Fitting an antibody to a YqcC-like protein

A leucine in a loop of the target offers a binder both a greasy side chain and a backbone open to hydrogen bonding. It belongs to a YqcC-like domain-containing protein from Reinekea, and our binder is an antibody Fv. The structures and binding effects here are a prediction model's educated guesses, not measurements.

Target: MSQDVCHLLDQCQALMERQNQWQTIAPLPRKLMSTAPFMVDTLSFLEWFQWVYIARLRALIEAGQPLPQGALVAPYAEESLKADGAENPELIALIRQLDELI

Starting Fv: VH: QVQLVQSGAEVKKPGASVKVSCKASGYDFFMYLIHWVRQAPGQRPEWMGWIYPFFGITKYSQKFQDRVNLTRDTSASTVFMELINLRFEDTAIYYCIRGRNGDPWGQGTLVTVSS VL: EIVLTQSPLSLPVTLGQPASISCRSSQDLTSSLGVINLNWFQQRPGQSPRRLIYKGSNRASGVPDRFSGSGSGTDFTLRISRVEAEDIGVYYCMQSKGYTLTFGQGTRLEIK

The predicted pose of the binder on its target:
Amino acid sequence: MSQDVCHLLDQCQALMERQNQWQTIAPLPRKLMSTAPFMVDTLSFLEWFQWVYIARLRALIEAGQPLPQGALVAPYAEESLKADGAENPELIALIRQLDELI
Amino acid sequence: QVQLVQSGAEVKKPGASVKVSCKASGYDFFMYLIHWVRQAPGQRPEWMGWIYPFFGITKYSQKFQDRVNLTRDTSASTVFMELINLRFEDTAIYYCIRGRNGDPWGQGTLVTVSS
Amino acid sequence: EIVLTQSPLSLPVTLGQPASISCRSSQDLTSSLGVINLNWFQQRPGQSPRRLIYKGSNRASGVPDRFSGSGSGTDFTLRISRVEAEDIGVYYCMQSKGYTLTFGQGTRLEIK
């Protein structure tokens, strides 16, 4: 279970790196303190996905803590990327697999 | 503590409508589907639909699609189920349920349709 | 529509004895990722359903270890190793494939 999730997170990172969409410099700390849903007021989907979602899941797995069972990200990812004209079917397919496993 | 708390019991006449609320707490309200099911006396639960609260996107069972409407109030972390054109057979306990694996369930709302 | 068929529908059991409830699905509930979209619930008289087992075999938090789930594909089993008086109620299987939910008919467990 946790190993399969780790593998999918690595695939998401590798895909985003190939697409030149993986950032090496973190957003300003204030942006990560947003309480809005998906931090939509301070972060794009891809920023939230990398710096909040992937980071949180990796930290939970490393700490041996439960993952957020039943959480669903693919609808947000798909609609947000579509709205930005940046549709990404390959990334969405990976996120749907994450949603299924969690 | 993850909780779903529903509004109180309702008594309605045939032809009326009912709107049941379900207030969520203790988790990230926007990231989880909320399902609605009903359970008539002595029957299995019957799925009515789900809502994804962030966008308000819904899916309805074919049986209920013409009579059910799911909405939410994002500021109150609350979802609503409205069922219109009530019949006697709509008498049931109505439940909201978080996520596809069904945890938790709300406490249930008895809706009684009687003349 | 995915149909779930439970058996037996009525299950009288002597205290301390094992009980076994079957659920059969009209469609395969195991995904290509190996996720089993089958869950088990207990409904005690006058209460809302309580989750016992999720994803085929995972025991929910606070559920005694005498409850276990097994199976894959289309055939699933809930087992209670030693029935206690508090286990009286109706047991439902539920599938969640495609995020639509359907339930079995229920199995009424009674103590003899």

Numbering is sequential along each chain. Antibody residues carry VH or VL, and unmarked residues are the target's. The leucine is Leu72, flanked by a hydrophobic patch around Phe38 and the chain's end, Glu100 to Ile102.

Candidate 1. What VH F55L does, basically, is boost predicted binding. In CDR-H2, the phenylalanine lies against Tyr76 and Glu79, whereas leucine meets Pro75 and Glu79. A smaller, branched side chain may fit this helix better. This becomes the running best.

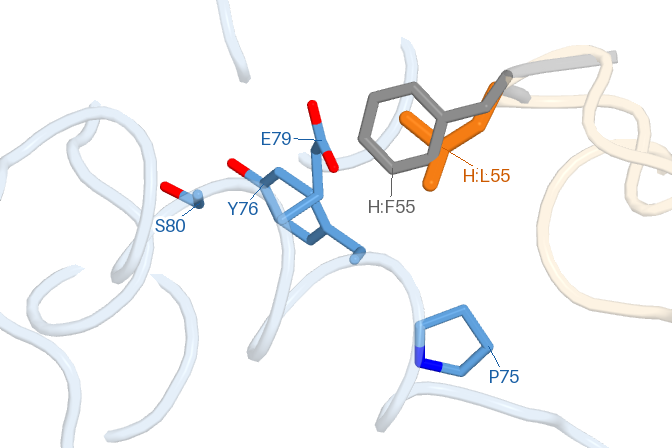
VH F55L beside Pro75, Tyr76 and Glu79, with the old side chain gray, the new one orange and target residues blue. The close-ups each come from a single predicted structure, whose polar contacts are dashed; the text goes by what most predictions agree on, which may be fewer bonds.

Candidate 2. Owing to VH L33K, the modelled complex weakens sharply. The CDR-H1 leucine rests on Leu72, but the lysine cannot be placed reliably. A charge probably suits this greasy contact poorly, and leucine stays.

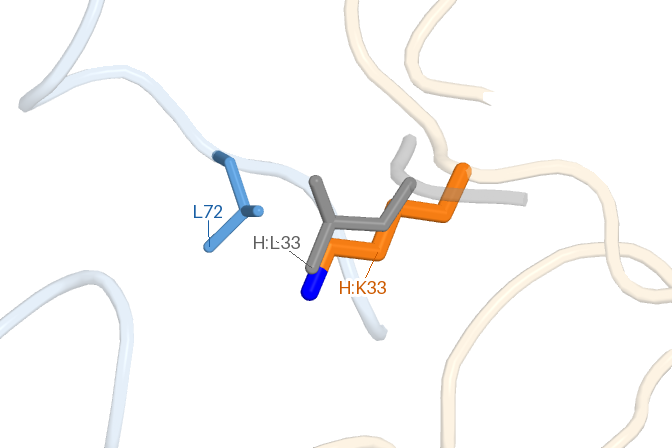
VH L33K with Leu72.

Candidate 3. Per the model, binding after VH I57W + VL V35I moves far downward. VH Ile57 only grazes Pro75, while tryptophan reaches Glu79. VL Ile35 keeps valine's contact with Leu101 but loses Glu100, and VL Tyr99 leaves Leu72. Either enlargement could be responsible, and neither is kept.

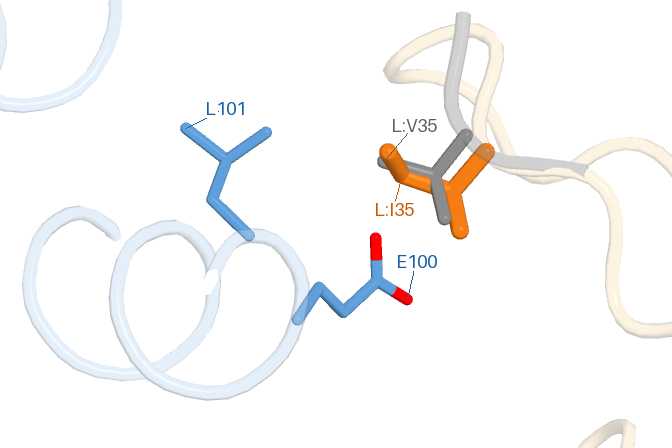
VL V35I with Glu100 and Leu101.

Candidate 4. Computed for VH L55F + VH N101R: much weaker binding. Phenylalanine trades Pro75 for Tyr76, undoing the earlier gain. In CDR-H3, arginine replaces a faint touch on Gln69 with a hydrogen bond to the Ile102 backbone, while VL Arg51 loses its bond to Gln69. The arginine's own effect is unclear, and both changes are dropped.

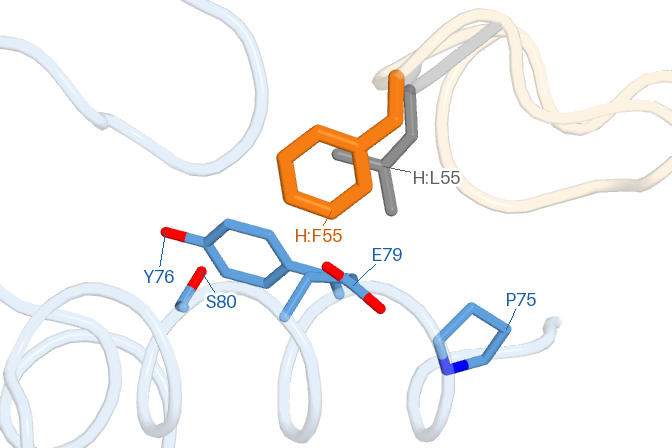
VH L55F with Pro75, Tyr76 and Glu79.

Candidate 5. The VH Y32I + VL K55Q variant is expected to roughly keep the affinity of the running best, which stays in place. VH Ile32 retains tyrosine's contact with Gly70 but not Ala71, and VL Gln55 gives up lysine's hydrogen bonds to the Leu101 and Ile102 backbone. These losses seem surprisingly affordable.

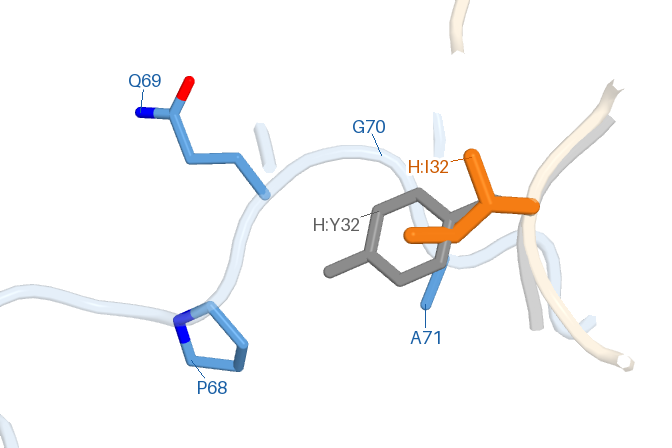
VH Y32I with Gln69, Gly70 and Ala71.

Candidate 6. What VL V35Y does is greatly reduce predicted binding. Tyrosine keeps valine's CDR-L1 contacts with Glu100 and Leu101 and adds a hydrogen bond to the Glu100 backbone. However, VL Ser31 and VL Leu33 both lose Glu100, suggesting that the ring crowds its neighbors. Valine stays.

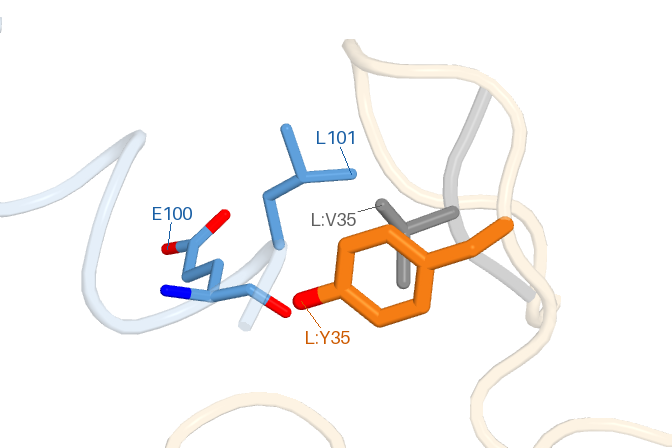
VL V35Y with Glu100 and Leu101.

Candidate 7. With VH F54N + VL Y54I, the modelled complex weakens greatly. VH Phe54 spans Pro37, Phe38, Val40 and Tyr76, but the small, polar asparagine reaches only the aromatic pair. The VL framework isoleucine still touches Gln69, as tyrosine does. Lost hydrophobic cover is a plausible cause, though the changes cannot be separated. Both are discarded.

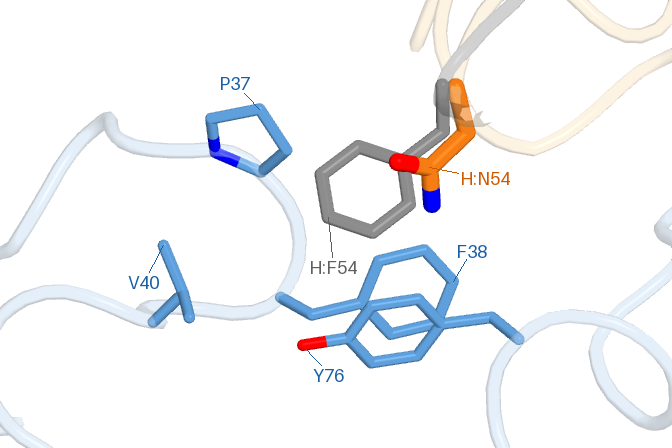
VH F54N with Pro37, Phe38, Val40 and Tyr76.

Candidate 8. Predicted binding after VL S31R moves steeply downward. Serine's hydrogen bond to Glu100 becomes a salt bridge, and VH Arg100 forms one there too. Yet VL Leu33 and VL Val35 lose their hold on that glutamate. Charge pairing apparently cannot repay the disturbed packing, so serine stays.

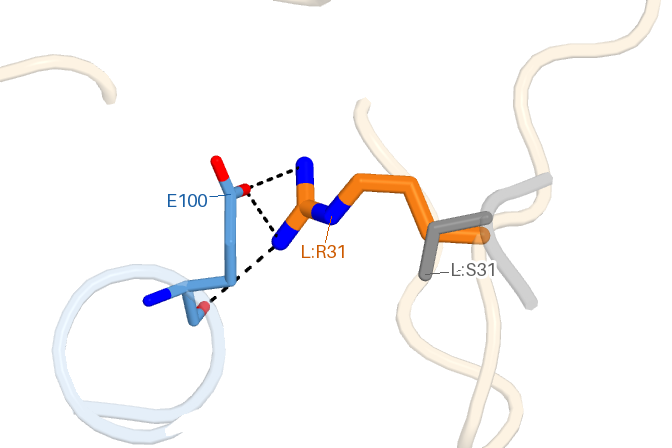
VL S31R with Glu100.

Candidate 9. Computed for VH Y52F: weaker binding. The ring still sits against Leu72 and Pro75, but without its hydroxyl it cannot hydrogen-bond to the Leu72 backbone. That bond very likely explains the difference, and tyrosine is retained.

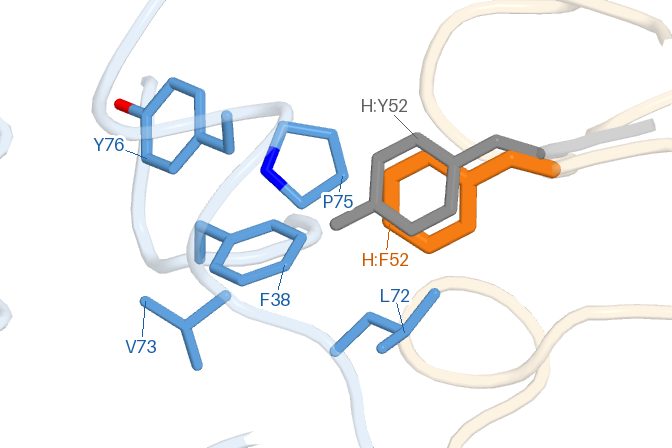
VH Y52F with Leu72 and Pro75.

Candidate 10. The VH Y32S + VL Y99L variant is predicted to lose much affinity. Serine swaps the ring's contact with Gly70 and Ala71 for a hydrogen bond to the Gly70 backbone. In CDR-L3, leucine still touches Leu72, but VL Arg51 and VL Tyr54 let go of Gln69. Losing either ring could matter, and both stay.

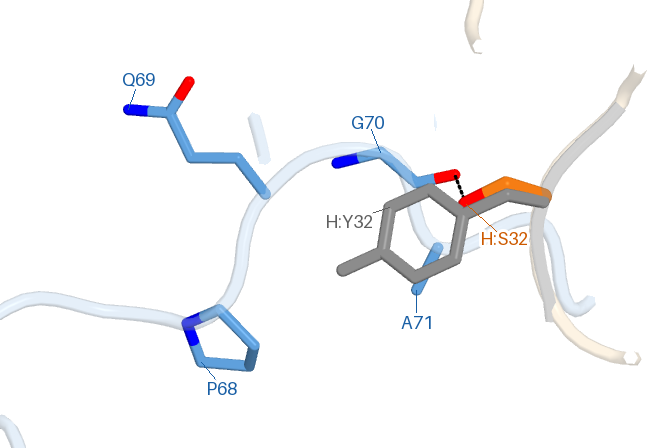
VH Y32S with Gln69, Gly70 and Ala71.

Candidate 11. What VH G99S + VH N101H does is boost predicted binding. Serine brushes Gly70, where glycine has no lasting contact, and histidine settles against Gln69, which asparagine hardly reaches. CDR-H3 seems to meet this loop more snugly, though the credit cannot be divided. Both changes join the running best.

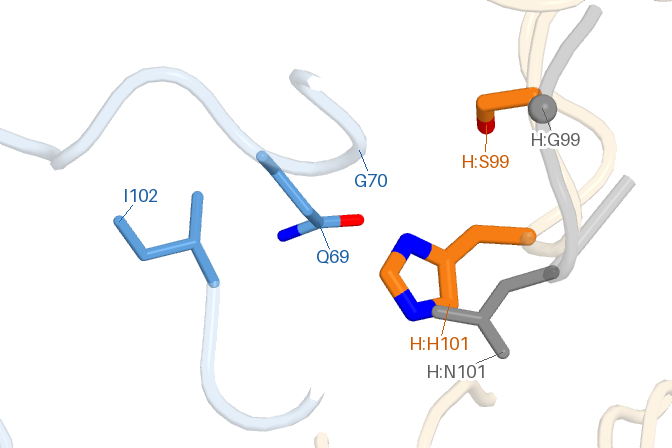
VH G99S + VH N101H with Gln69 and Gly70.

Candidate 12. With VH F54Y, the modelled complex holds about as well as before. Tyrosine keeps Pro37, Phe38 and Tyr76 but loses Val40, while VH Asp28 gains a salt bridge to Arg56. Either aromatic ring appears acceptable, and phenylalanine carries forward.

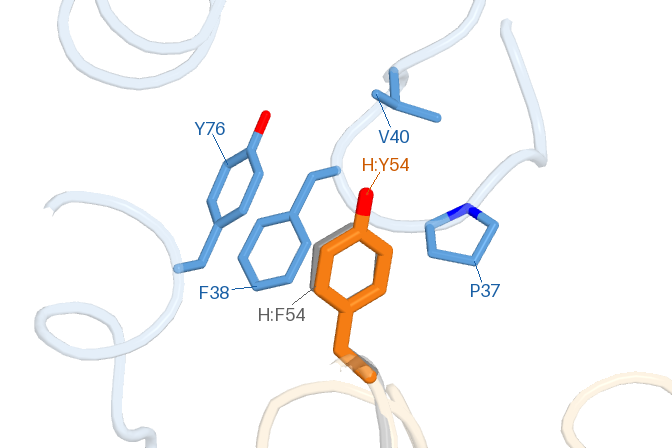
VH F54Y with Pro37, Phe38, Val40 and Tyr76.

Candidate 13. Per the model, binding after VH R100F + VL Y99H moves downward. Arginine lies along Glu100 and hydrogen-bonds to the backbone of Asp99 and Glu100, whereas phenylalanine turns to Gly70. VL His99 keeps tyrosine's contact with Leu72. The lost bonds are a likely but unisolated cause, and neither change is kept.

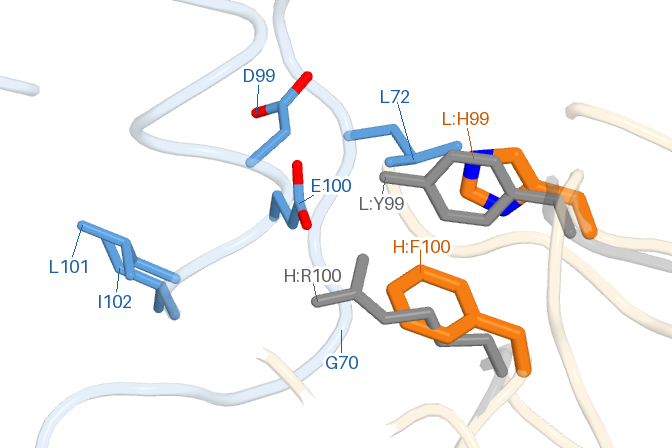
VH R100F + VL Y99H with Gly70, Leu72, Asp99 and Glu100.

Candidate 14. Computed for VH H101N + VL L33N: weaker binding. VH Asn101 only skims Gln69, where histidine sits firmly. VL Asn33 replaces leucine's packing against Gln97, Glu100 and Leu101 with hydrogen bonds to Glu100 and the Gln97 backbone. Both changes sacrifice packing, perhaps explaining the decline, and both are dropped.

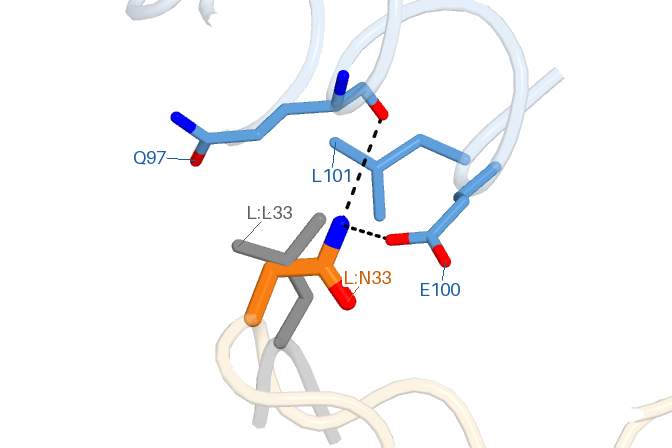
VL L33N with Gln97, Glu100 and Leu101.

Candidate 15. The VH R100G variant is expected to lose a great deal of affinity. Glycine abandons Asp99 and Glu100 and scarcely meets Gln69 and Gly70, while VH His101 slips off Gln69. Arginine stays, and it probably both grips the helix end and steadies CDR-H3.

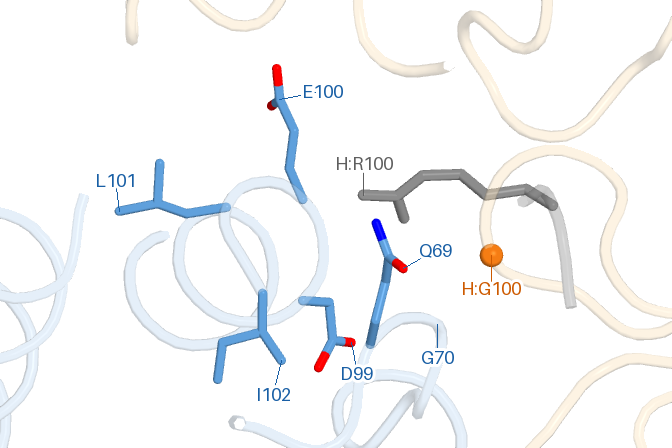
VH R100G with Gln69, Gly70, Asp99 and Glu100.

Candidate 16. What VH Y32I + VH L55F does is reduce predicted binding. Isoleucine again loses Ala71, phenylalanine again exchanges Pro75 for Tyr76, and VH Met31 leaves Trp48 and Tyr53. Earlier results make the phenylalanine the likelier culprit, but neither change carries forward.

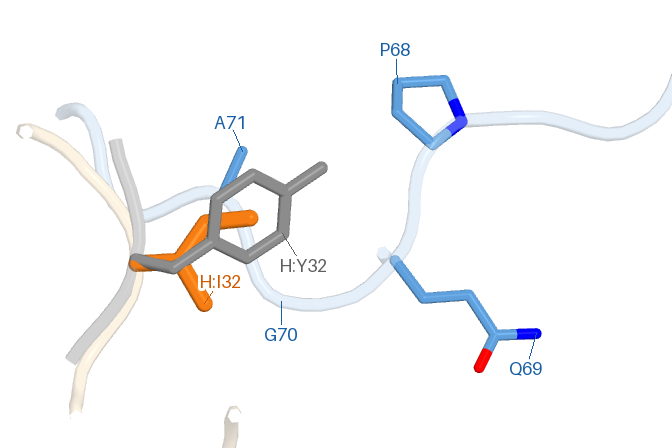
VH Y32I with Gln69, Gly70 and Ala71.

Candidate 17. Owing to VH L33R, the modelled complex weakens severely. Arginine still touches Leu72, as leucine does, though VH Met31 loses Tyr53. Together with the lysine result, this suggests that positive charge is costly beside Leu72. Leucine remains.

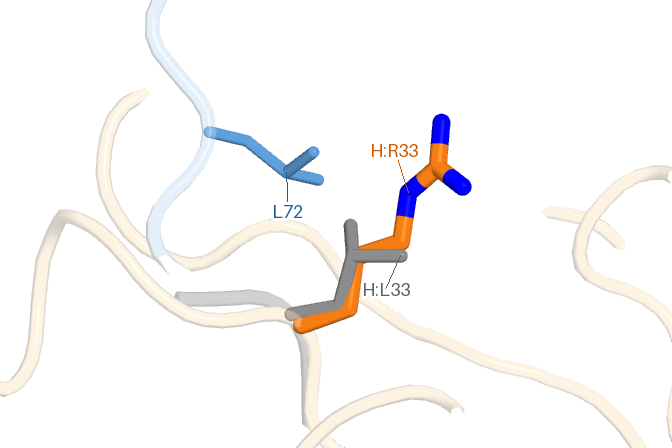
VH L33R with Leu72.

Candidate 18. Predicted binding after VH P53L + VH L55F moves far downward, so both are set aside. Phenylalanine makes its familiar shift from Pro75 to Tyr76. Neither proline nor leucine at VH 53 holds the target, so contacts say little there, although proline may help shape CDR-H2.

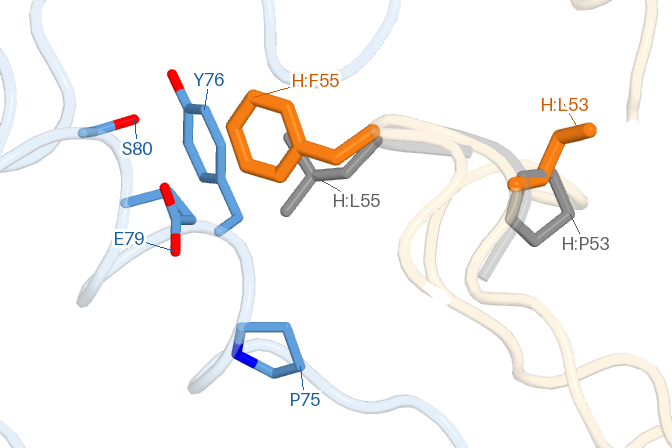
VH P53L + VH L55F with Pro75, Tyr76 and Glu79.

The best design overall is candidate 11, carrying VH F55L + VH G99S + VH N101H. It is predicted to bind far better than the start, with a confidently modelled interface.

Final Fv: VH: QVQLVQSGAEVKKPGASVKVSCKASGYDFFMYLIHWVRQAPGQRPEWMGWIYPFLGITKYSQKFQDRVNLTRDTSASTVFMELINLRFEDTAIYYCIRSRHGDPWGQGTLVTVSS VL: EIVLTQSPLSLPVTLGQPASISCRSSQDLTSSLGVINLNWFQQRPGQSPRRLIYKGSNRASGVPDRFSGSGSGTDFTLRISRVEAEDIGVYYCMQSKGYTLTFGQGTRLEIK

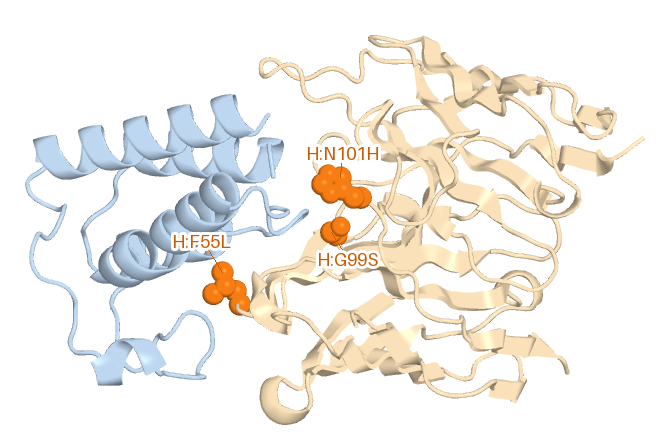
The whole final complex, with the target pale blue, the binder pale orange and side chains that differ from the start as orange spheres.

So what does this target want? Around Leu72, the predictions favor hydrophobic VH Leu33 and the hydroxyl of VH Tyr52, alongside a backbone hydrogen bond from VH Met31. They favor an aromatic ring at VH 54 over Pro37 and Phe38, leucine at VH 55 against Pro75, and VH Ser99 with VH His101 beside Gln69 and Gly70. Around Glu100, they favor VH Arg100 reaching the backbone, with small, polar VL Ser31 and aliphatic VL Leu33 and VL Val35 close by.

They disfavor positive charge at VH 33, loss of the VH 100 arginine, and bulky replacements at VL 31 or VL 35. In these models, a new hydrogen bond or salt bridge is a poor bargain when it costs existing packing.